Our target is a CBS domain-containing protein from an Acidobacteriota bacterium.

Here is the target's sequence: MMDPASAAGGPAMRTPVSELMTRDVAVVTTDTEIHELERLFLEKKIHGTPVVDTDGRLVGVISQTDLLAWHFNNGIDGSGFYEAPEMPDPEGVRNLRVSDIRTATVGEVMTPLVHAIRETATAGEAAERMLRHRIHRLIVVDENLRVRGIVSAMDLLRLLPGVTVERRR

And here is the minibinder we start from: MTEREIFAALAELLIESDDESFPVPKKGGKGYVTKSELRRLKSALETEDDEEVVISVSREVFN

Predicted complex (target, then binder):
């Protein structure tokens, strides 16, 4: 096979995703507690991150949407009006809810469906993957499933050669 | 699919997303592209008689 990028598009589509991806990517583990994740999102001003297992291998993603869904379900189903923060329990120390004690982890909240691609893959291959699954971001991994970056549809669009498209008058 | 068709489809993915603008590198810093500009780009890539559309890249204030 001479040139897979020619089959999937022109010369721009032969560009490796490693040249296009964002390398500065925060990751968390499945054992990360949700409030730690929330602090990370606020501090880094991000809305989602890849999740790795204890071996550092990609296992999912977690986003603000996942957190909102989790808080909504836990606020309605088990804890909203039954939390006791407004007044200390007379005994104080014993006024703990079970959900507070069992603190949720990223592994319990995350989306385990992950769309990833190898850093040696081409922009054409990334585009095909994005279009097939109707997603606009892929997590870039090495051969050991360790996160190397994130590539987006916007990163691929930058391959347009400094696009200056003018309408004729 | 041609390269133009691929780029148009990628622009559509961004237009459909929840984000309203998308960071890009720009001379002297960072910029962003809006959905409005992506719609213009997509339309230009899909038309038979249109070859050039200038995409405005706005400067984004960020750290």
């Amino acid at each position: 096979m001479m040139d897979p990028a020619s089959a999937a598009g022109g010369p721009a589509m032969r560009t490796p995703v490693s040249e296009l991806m964002t390398r500065d990517v925060a990751v968390v583990t499945t054992d990360t507690e949700i409030h730690e994740l929330e602090r990370l999102f606020l501090e880094k001003k991000i809305h989602g991150t890849p999740v790795v297992d204890t071996d550092g291998r990609l296992v999912g993603v977690i986003s603000q949407t996942d957190l909102l869904a989790w808080h909504f379900n836990n606020g309605i189903d088990g804890s909203g009006f039954y939390e006791a923060p407004e007044m200390p329990d007379p005994e104080g120390v014993r006024n703990l809810r079970v959900s507070d004690i069992r603190t949720a982890t990223v592994g319990e909240v995350m989306t385990p469906l992950v769309h990833a691609i190898r850093e040696t893959a081409t922009a054409g291959e990334a585009a095909e993957r994005m279009l097939r699954h109707r997603i606009h971001r892929l997590i870039v991994v090495d051969e050991n499933l360790r996160v190397r970056g994130i590539v987006s549809a916007m990163d691929l669009l930058r391959l347009l050669p400094g696009v200056t498209v003018e309408r004729r008058r | 699919m041609t390269e133009r068709e691929i780029f148009a489809a990628l622009a559509e993915l961004l237009i459909e997303s929840d984000d309203e603008s998308f960071p890009v590198p720009k001379k002297g810093g960072k910029g962003y592209v809006t959905k409005s500009e992506l719609r213009r780009l997509k339309s230009a890539l899909e038309t038979e008689d249109d070859e050039e559309v200038v995409i405005s890249v706005s400067r984004e204030v960020f750290n």

Every structure and binding outcome that follows comes from a computer prediction, and none from a measurement.

We begin with Ser43→Lys in the binder's second helix and Ser56→Asn in its third. Neither serine keeps up any contact with the target. Where these changes are made, predicted affinity is essentially preserved. Lys43 finds no partner and Asn56 only grazes the target's Glu166, so the interface probably has little to notice. The starting sequence remains our working design.

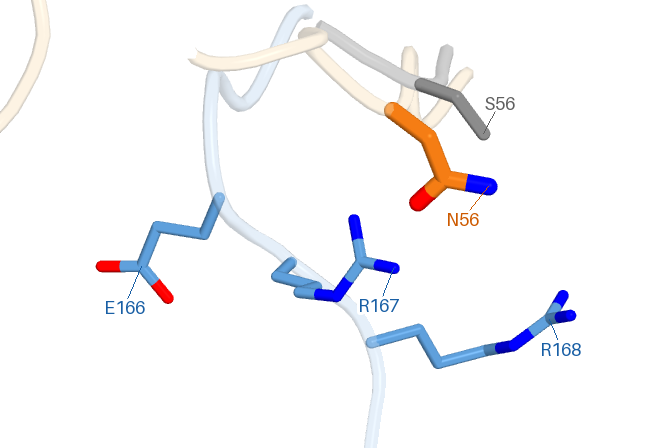
Ser56→Asn near the target's Glu166, Arg167 and Arg168, with the old side chain in gray, the new one in orange and target residues in blue. Here and below, any dashes link polar atoms that lie close in one sampled model; a bond that most other predictions lack is treated as absent in the text.

Now take Phe7→Ile with Ser17→Lys. Phe7, in the first helix, lies against the target's Met13, Leu157, Leu159 and Leu160, while Ser17, in the following loop, touches its His136. In this mutant, interaction with the target is predicted to be strongly disfavored. No reliable bound arrangement emerges. Isoleucine may fit the hydrophobic patch poorly, or lysine may be unwelcome near the target's His136 and Arg134, but we cannot separate the two.

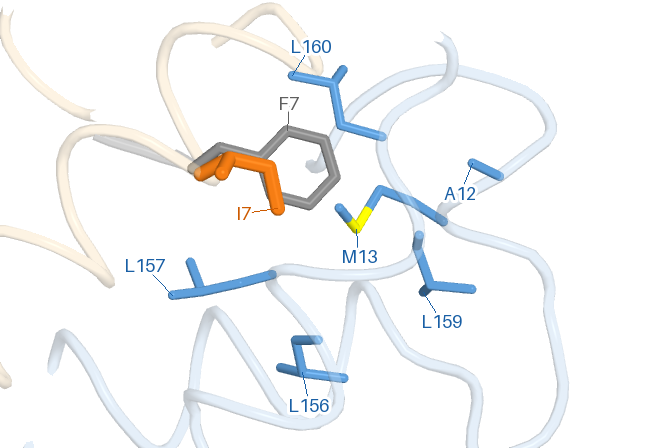
Phe7→Ile, with the target's Met13, Leu157, Leu159 and Leu160 among the residues drawn.

Next come Glu16→Asp and Leu45→Phe. Glu16, in the first helix, forms a salt bridge with the target's Arg134, and Leu45, in the second, rests on its Leu160. The predicted effect on binding is unfavorable. The shorter aspartate loses the bridge. Phe45 still meets Leu160, but the binder's Phe7 lets go of the target's Leu159. Perhaps the larger ring disturbs the neighboring packing, though neither change is tested alone.

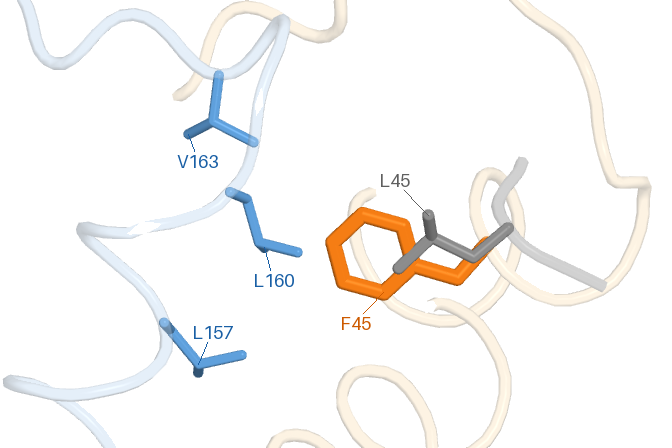
Leu45→Phe beside the target's Leu157, Leu160 and Val163.

Glu51→Asp shortens an acidic side chain in the third helix that has no lasting partner on the target. With this change, modelled affinity holds about level. Asp51 is just as unengaged, which likely explains the indifference. The binder's Glu3 gains a hydrogen bond to the backbone of the target's Ala12, to no evident benefit.

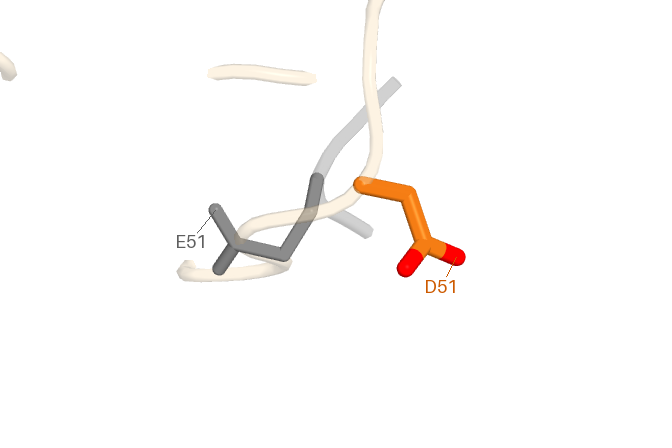
Glu51→Asp, with the old binder laid onto the new pose and no target residue near enough to draw.

We return to the ring on the target's Met13 and leucines with Phe7→Gly, paired with Glu52→Asp at a third-helix position that skims its Thr164. Under this mutant, the interaction is expected to be largely unaffected. Gly7 hardly reaches Leu157 and Leu160, but the binder's Glu3 moves from Met13 onto the target's Leu160 and Pro161. The binder's Asp52 also meets the target's Gly162, and its Val24 meets Val165. These contacts may compensate for the missing ring, so we cannot call Phe7 indispensable.

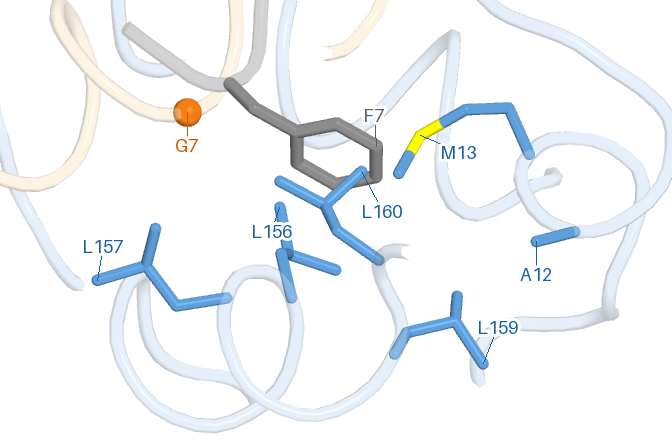
Phe7→Gly facing the target's Met13, Leu157, Leu159 and Leu160.

Consider Glu16→Lys and Val53→Ile. Glu16 is the salt-bridge partner of the target's Arg134, and Val53, in the third helix, brushes its Val163 and Thr164. For predicted binding, the pair is roughly neutral. Ile53 remains at the fringe, and Lys16 makes no lasting contact. The bridge thus appears dispensable, which casts some suspicion on Leu45→Phe for the earlier decline. We are still working from the starting sequence.

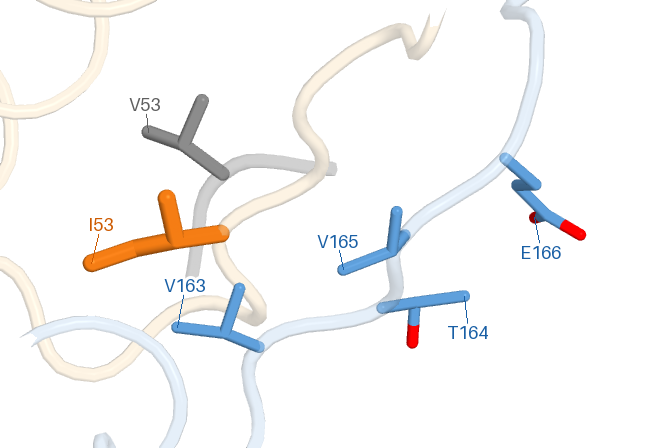
Val53→Ile alongside the target's stretch from Val163 to Glu166.

Ser17→Leu is a lone change at the loop position touching the target's His136. Where it is made, predicted affinity climbs. Leu17 keeps that contact, and its larger nonpolar surface plausibly covers the histidine ring better. The binder also resettles: its Glu3 gains hydrogen bonds to the backbone of the target's Ala12 and Met13, while its Asp19 loses a salt bridge to Arg137 and its Leu10 and Leu14 give up some packing. The benefit may therefore be partly indirect. This becomes the working design.

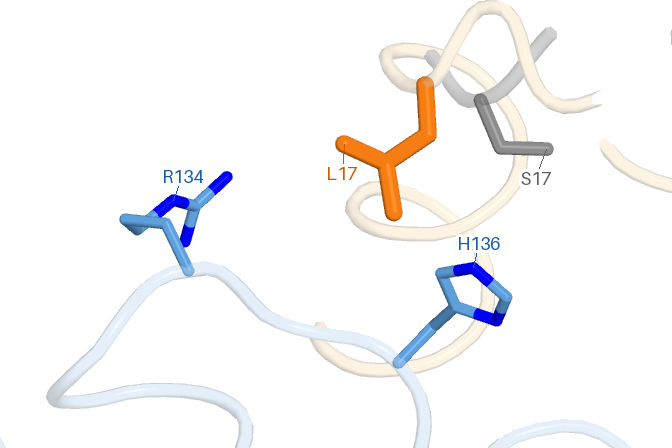
Ser17→Leu next to the target's Arg134 and His136.

On that background we try two loop changes, Asp19→Tyr and Lys27→Met. Asp19 now has no regular partner, while Lys27 lies against the target's Thr164 and forms a salt bridge with its Glu166. In this mutant, the computed interaction is disfavored. Neither new side chain engages the target, and the binder moves, losing contacts with the target's Ala12, Leu160 and Pro161 while regaining others. Methionine cannot replace the charge pairing, which may account for part of the loss.

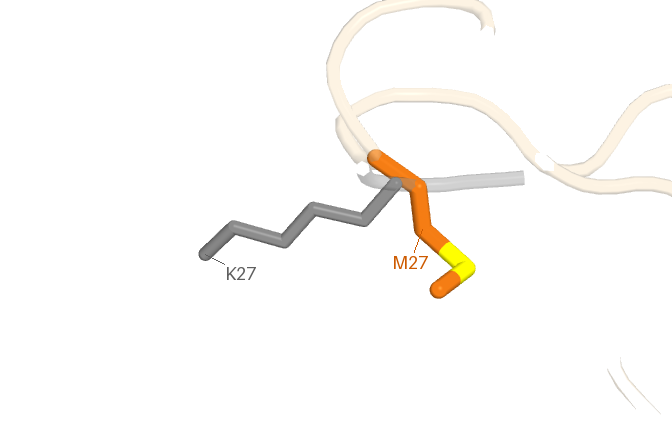
Lys27→Met, with the old binder laid onto the new pose and no target residue within drawing range.

Asp19→Glu and Glu20→Asp swap neighboring acids in a loop. Asp19 is free of the target, and Glu20 just brushes its His47. The predicted effect is unfavorable. Neither new residue holds a contact, yet the binder repositions, and its Ile55 and Ser58 leave the target's Pro161 and Leu160. The local contacts do not explain this result.

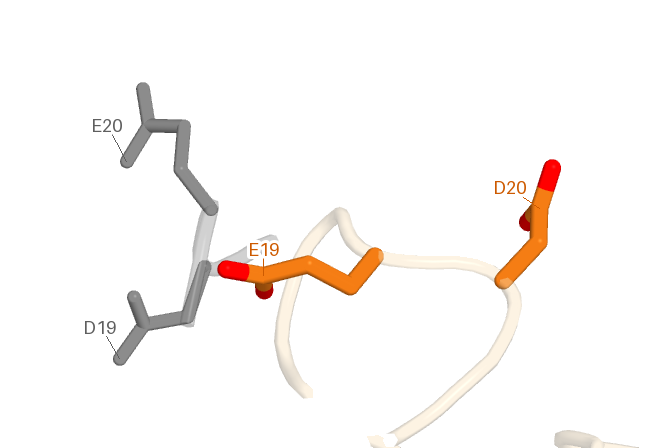
Asp19→Glu and Glu20→Asp, with the old binder laid onto the new pose and no target residue nearby to draw.

Now for Glu3→Arg and Leu38→Gln. Glu3, early in the first helix, nestles against the target's Gly9, Gly10, Ala12 and Met13, hydrogen-bonding to the backbone of the latter two. Leu38, in the second helix, grazes its Leu157. With these changes, modelled affinity falls sharply, and the binder has no dependable placement. Arginine cannot accept hydrogen bonds as glutamate does, and glutamine might unsettle the binder's own core. Either could be responsible.

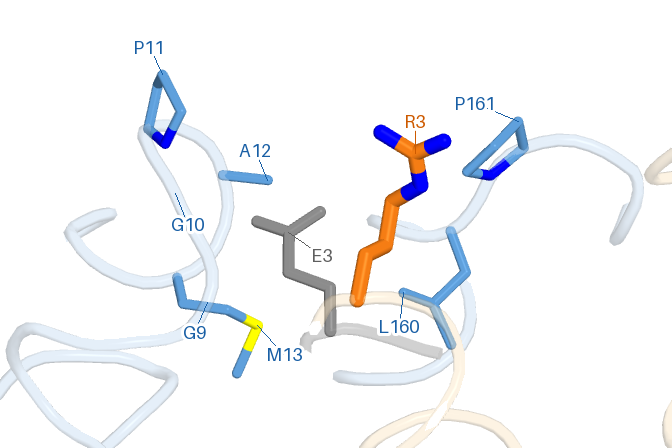
Glu3→Arg by the target's Gly9, Gly10, Ala12 and Met13.

At the binder's C-terminus we have Phe62→Tyr and Asn63→Ser. Phe62 sits against the target's Met154, Leu157 and Val163, and Asn63 hydrogen-bonds to its Gly162 and Thr164. Under this mutant, interaction is predicted to be heavily disfavored. Both positions disengage, and the binder slides into a different arrangement. A hydroxyl may be awkward to bury in that nonpolar spot, and serine may be too short to keep the hydrogen bonds.

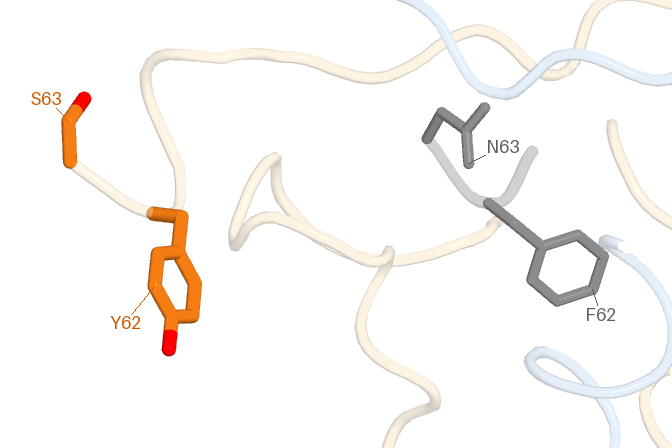
Phe62→Tyr and Asn63→Ser, with the old binder laid onto the new pose and no target residue close enough to show.

Glu20→Asp appears again, this time with Leu41→Glu. Glu20 skims the target's His47, and Leu41, in the second helix, presses against its Leu160. For predicted binding, this pair is very unfavorable, and no convincing complex forms. A charge in place of a leucine-to-leucine contact is a likely cost. But Asp20 was also in an earlier mutant that fared worse, so it may share the blame.

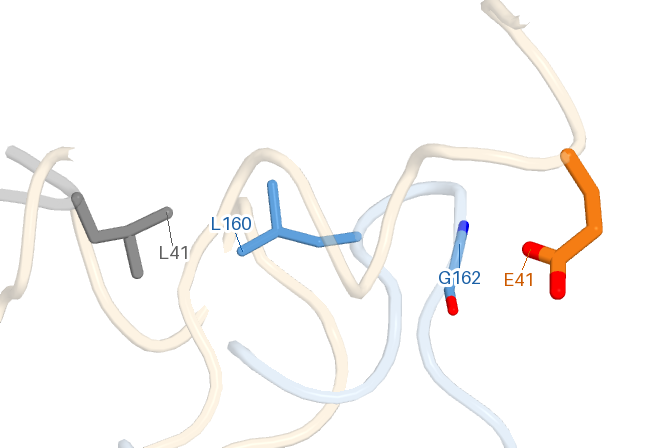
Leu41→Glu, with the mutant laid onto the earlier design's pose near the target's Leu160 and Gly162.

Next we combine Glu3→Thr and Phe7→Trp. Glu3 holds the target's backbone at Ala12 and Met13, and Phe7 covers its Met13, Leu157, Leu159 and Leu160. Where both changes are made, expected affinity slips. Thr3 bonds to the target's Gly10 backbone instead. Trp7 keeps the ring's old partners, adds Ala12 and Pro161, and hydrogen-bonds to the backbone of Leu156, while the binder's Ser58 leaves Leu160. The bulkier ring may crowd the site, but the contacts alone do not account for the decline.

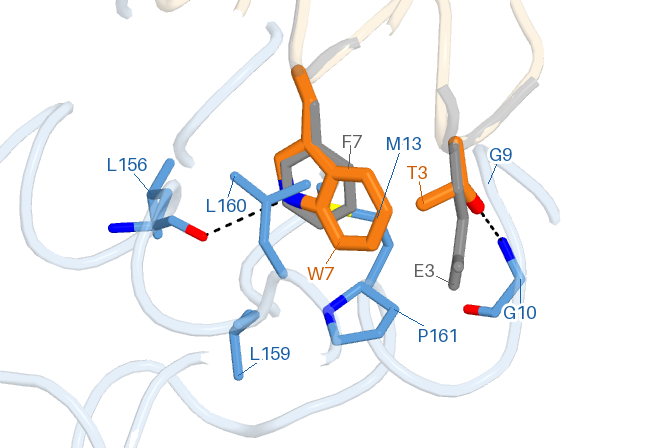
Phe7→Trp and Glu3→Thr, with target residues including Gly10, Met13, Leu156, Leu160 and Pro161.

Here is Asp19→Glu with Ser58→Tyr. Asp19 has no partner, and Ser58, in the third helix, touches the target's Leu160. In this mutant, the modelled interaction is favored. Glu19 stays unengaged, while Tyr58 spreads across the target's Arg158, Leu160 and Pro161 and hydrogen-bonds to the Arg158 backbone. The binder's Leu10 and Leu14 also recover the target's Met130 and His136. Tyrosine, offering both a broad ring and a polar group, is the likelier contributor, although it is not tested alone. Both changes join the working design.

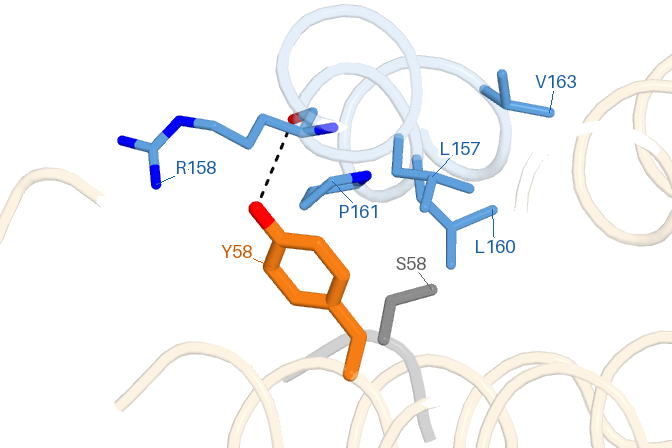
Ser58→Tyr by the target's Arg158, Leu160 and Pro161.

Leu14→Ala trims a first-helix side chain that lies among the target's His136, Ala153 and Met154. The computed effect on binding is unfavorable. Ala14 retains only a faint touch on Met154. Since nothing else is changed, we can reasonably infer that the leucine fills a space that a methyl group cannot.

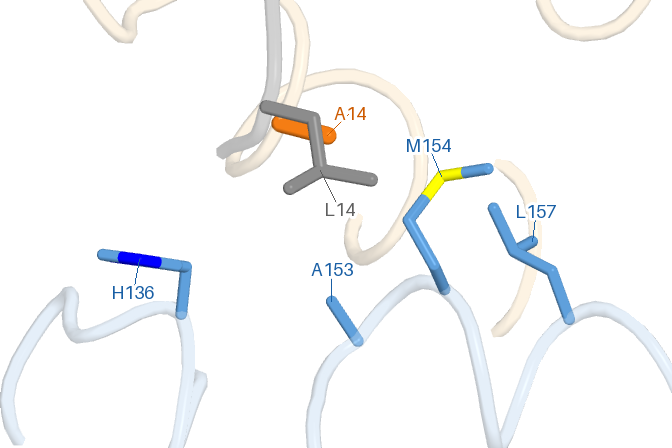
Leu14→Ala facing the target's His136, Ala153, Met154 and Leu157.

Its neighbor is altered in Leu13→Asp. Leu13 rests on the target's Met130, Leu131 and Arg134. With this change, predicted affinity drops. Asp13 makes a salt bridge with Arg134 but abandons the methionine and leucine. Apparently the new charge pair does not repay the lost hydrophobic packing.

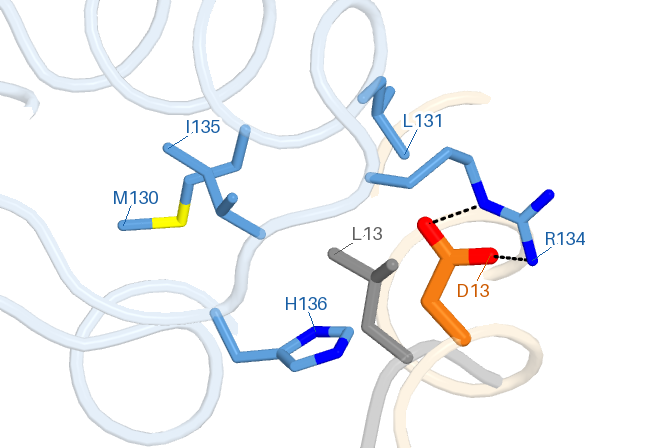
Leu13→Asp near the target's Met130, Leu131 and Arg134.

At the N-terminus we pair Thr2→Asp with Glu3→Thr. Thr2 is free of the target, while Glu3 now hydrogen-bonds to its Gly10 backbone and touches Met13 and Val163. Under this mutant, interaction is predicted to be favored. Asp2 lies against the target's Arg168, and Thr3 bonds to the backbone at Ala8 and Thr164. The binder's Arg4 joins in, hydrogen-bonding to the target's Val165 backbone and touching Arg167. A firmer hold on the target's tail probably outweighs the contacts given up at Met13 and Pro161. Since Thr3 fared worse alongside Trp7, we credit the pair in this setting, and both enter the working design.

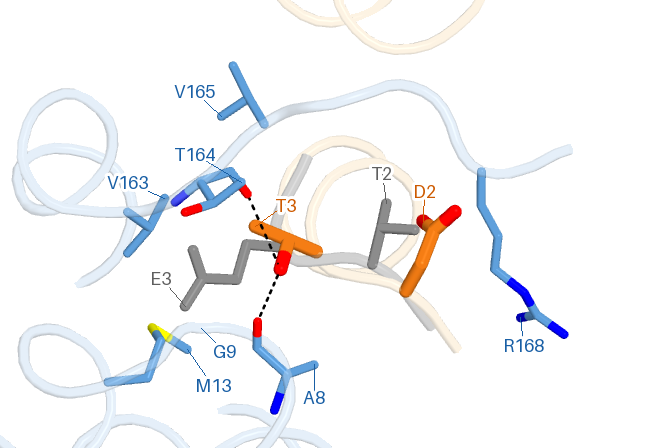
Glu3→Thr and Thr2→Asp, with target residues including Ala8, Val163, Thr164 and Arg168.

Phe62→Gly removes a third-helix ring that now lies on the target's Met154 and Arg158. The predicted effect is strongly unfavorable. Gly62 holds nothing, the binder changes position, and even its Thr3 and Arg4 lose contacts with the target's Val163 and Val165. The ring seems to steady the whole arrangement, though glycine may also loosen the end of the helix.

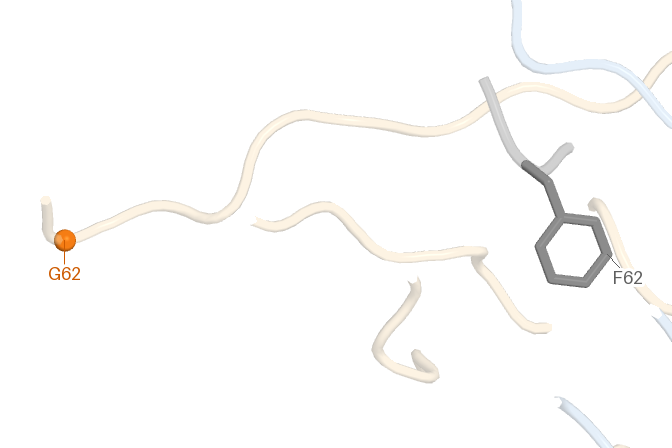
Phe62→Gly, with the old binder laid onto the new pose and no target residue close enough to include.

The best design overall therefore carries Thr2→Asp, Glu3→Thr, Ser17→Leu, Asp19→Glu and Ser58→Tyr. It is predicted to bind far better than the starting sequence, and its interface is modelled with confidence.

Its sequence is: MDTREIFAALAELLIELDEESFPVPKKGGKGYVTKSELRRLKSALETEDDEEVVISVYREVFN

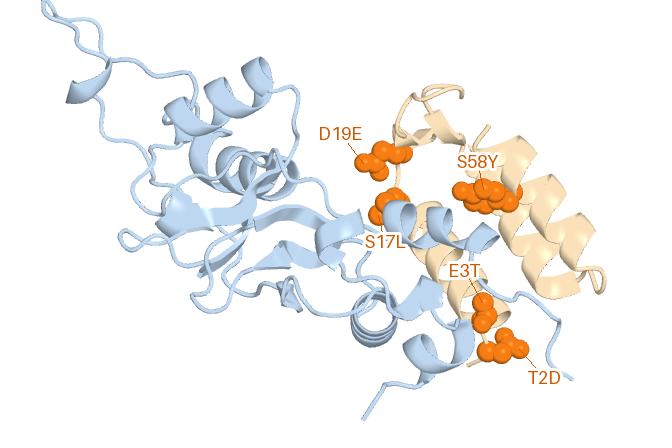
The whole final complex, with the target in pale blue, the binder in pale orange and side chains that differ from the start as orange spheres.

So what does this target want? The predictions favor a hydrophobic face on the binder's first helix, with Leu13 on the target's Met130 and Leu131, Leu14 on its His136, Ala153 and Met154, and leucine over serine just beyond, at position 17. The binder's Leu10 lies in the middle of this face but was never varied. Phe7 covers the target's Met13 and nearby leucines, and neither a smaller nor a larger replacement came with a gain.

From the third helix, the predictions favor phenylalanine at 62 against the target's Met154 and Arg158, and probably tyrosine at 58 over its Arg158, Leu160 and Pro161. At the N-terminus, they favor Asp2 and Thr3 together, which with Arg4 engage the target's tail.

They argue against shrinking Leu14, removing the Phe62 ring, or trading Leu13 for an acid. Less certainly, because the changes came in pairs, they warn against a charge at binder position 41, basic residues at 3 or 17, aspartate at 20, and giving up Asn63. Above all, they favor keeping hydrophobic surfaces covered over pursuing a salt bridge to the target's Arg134.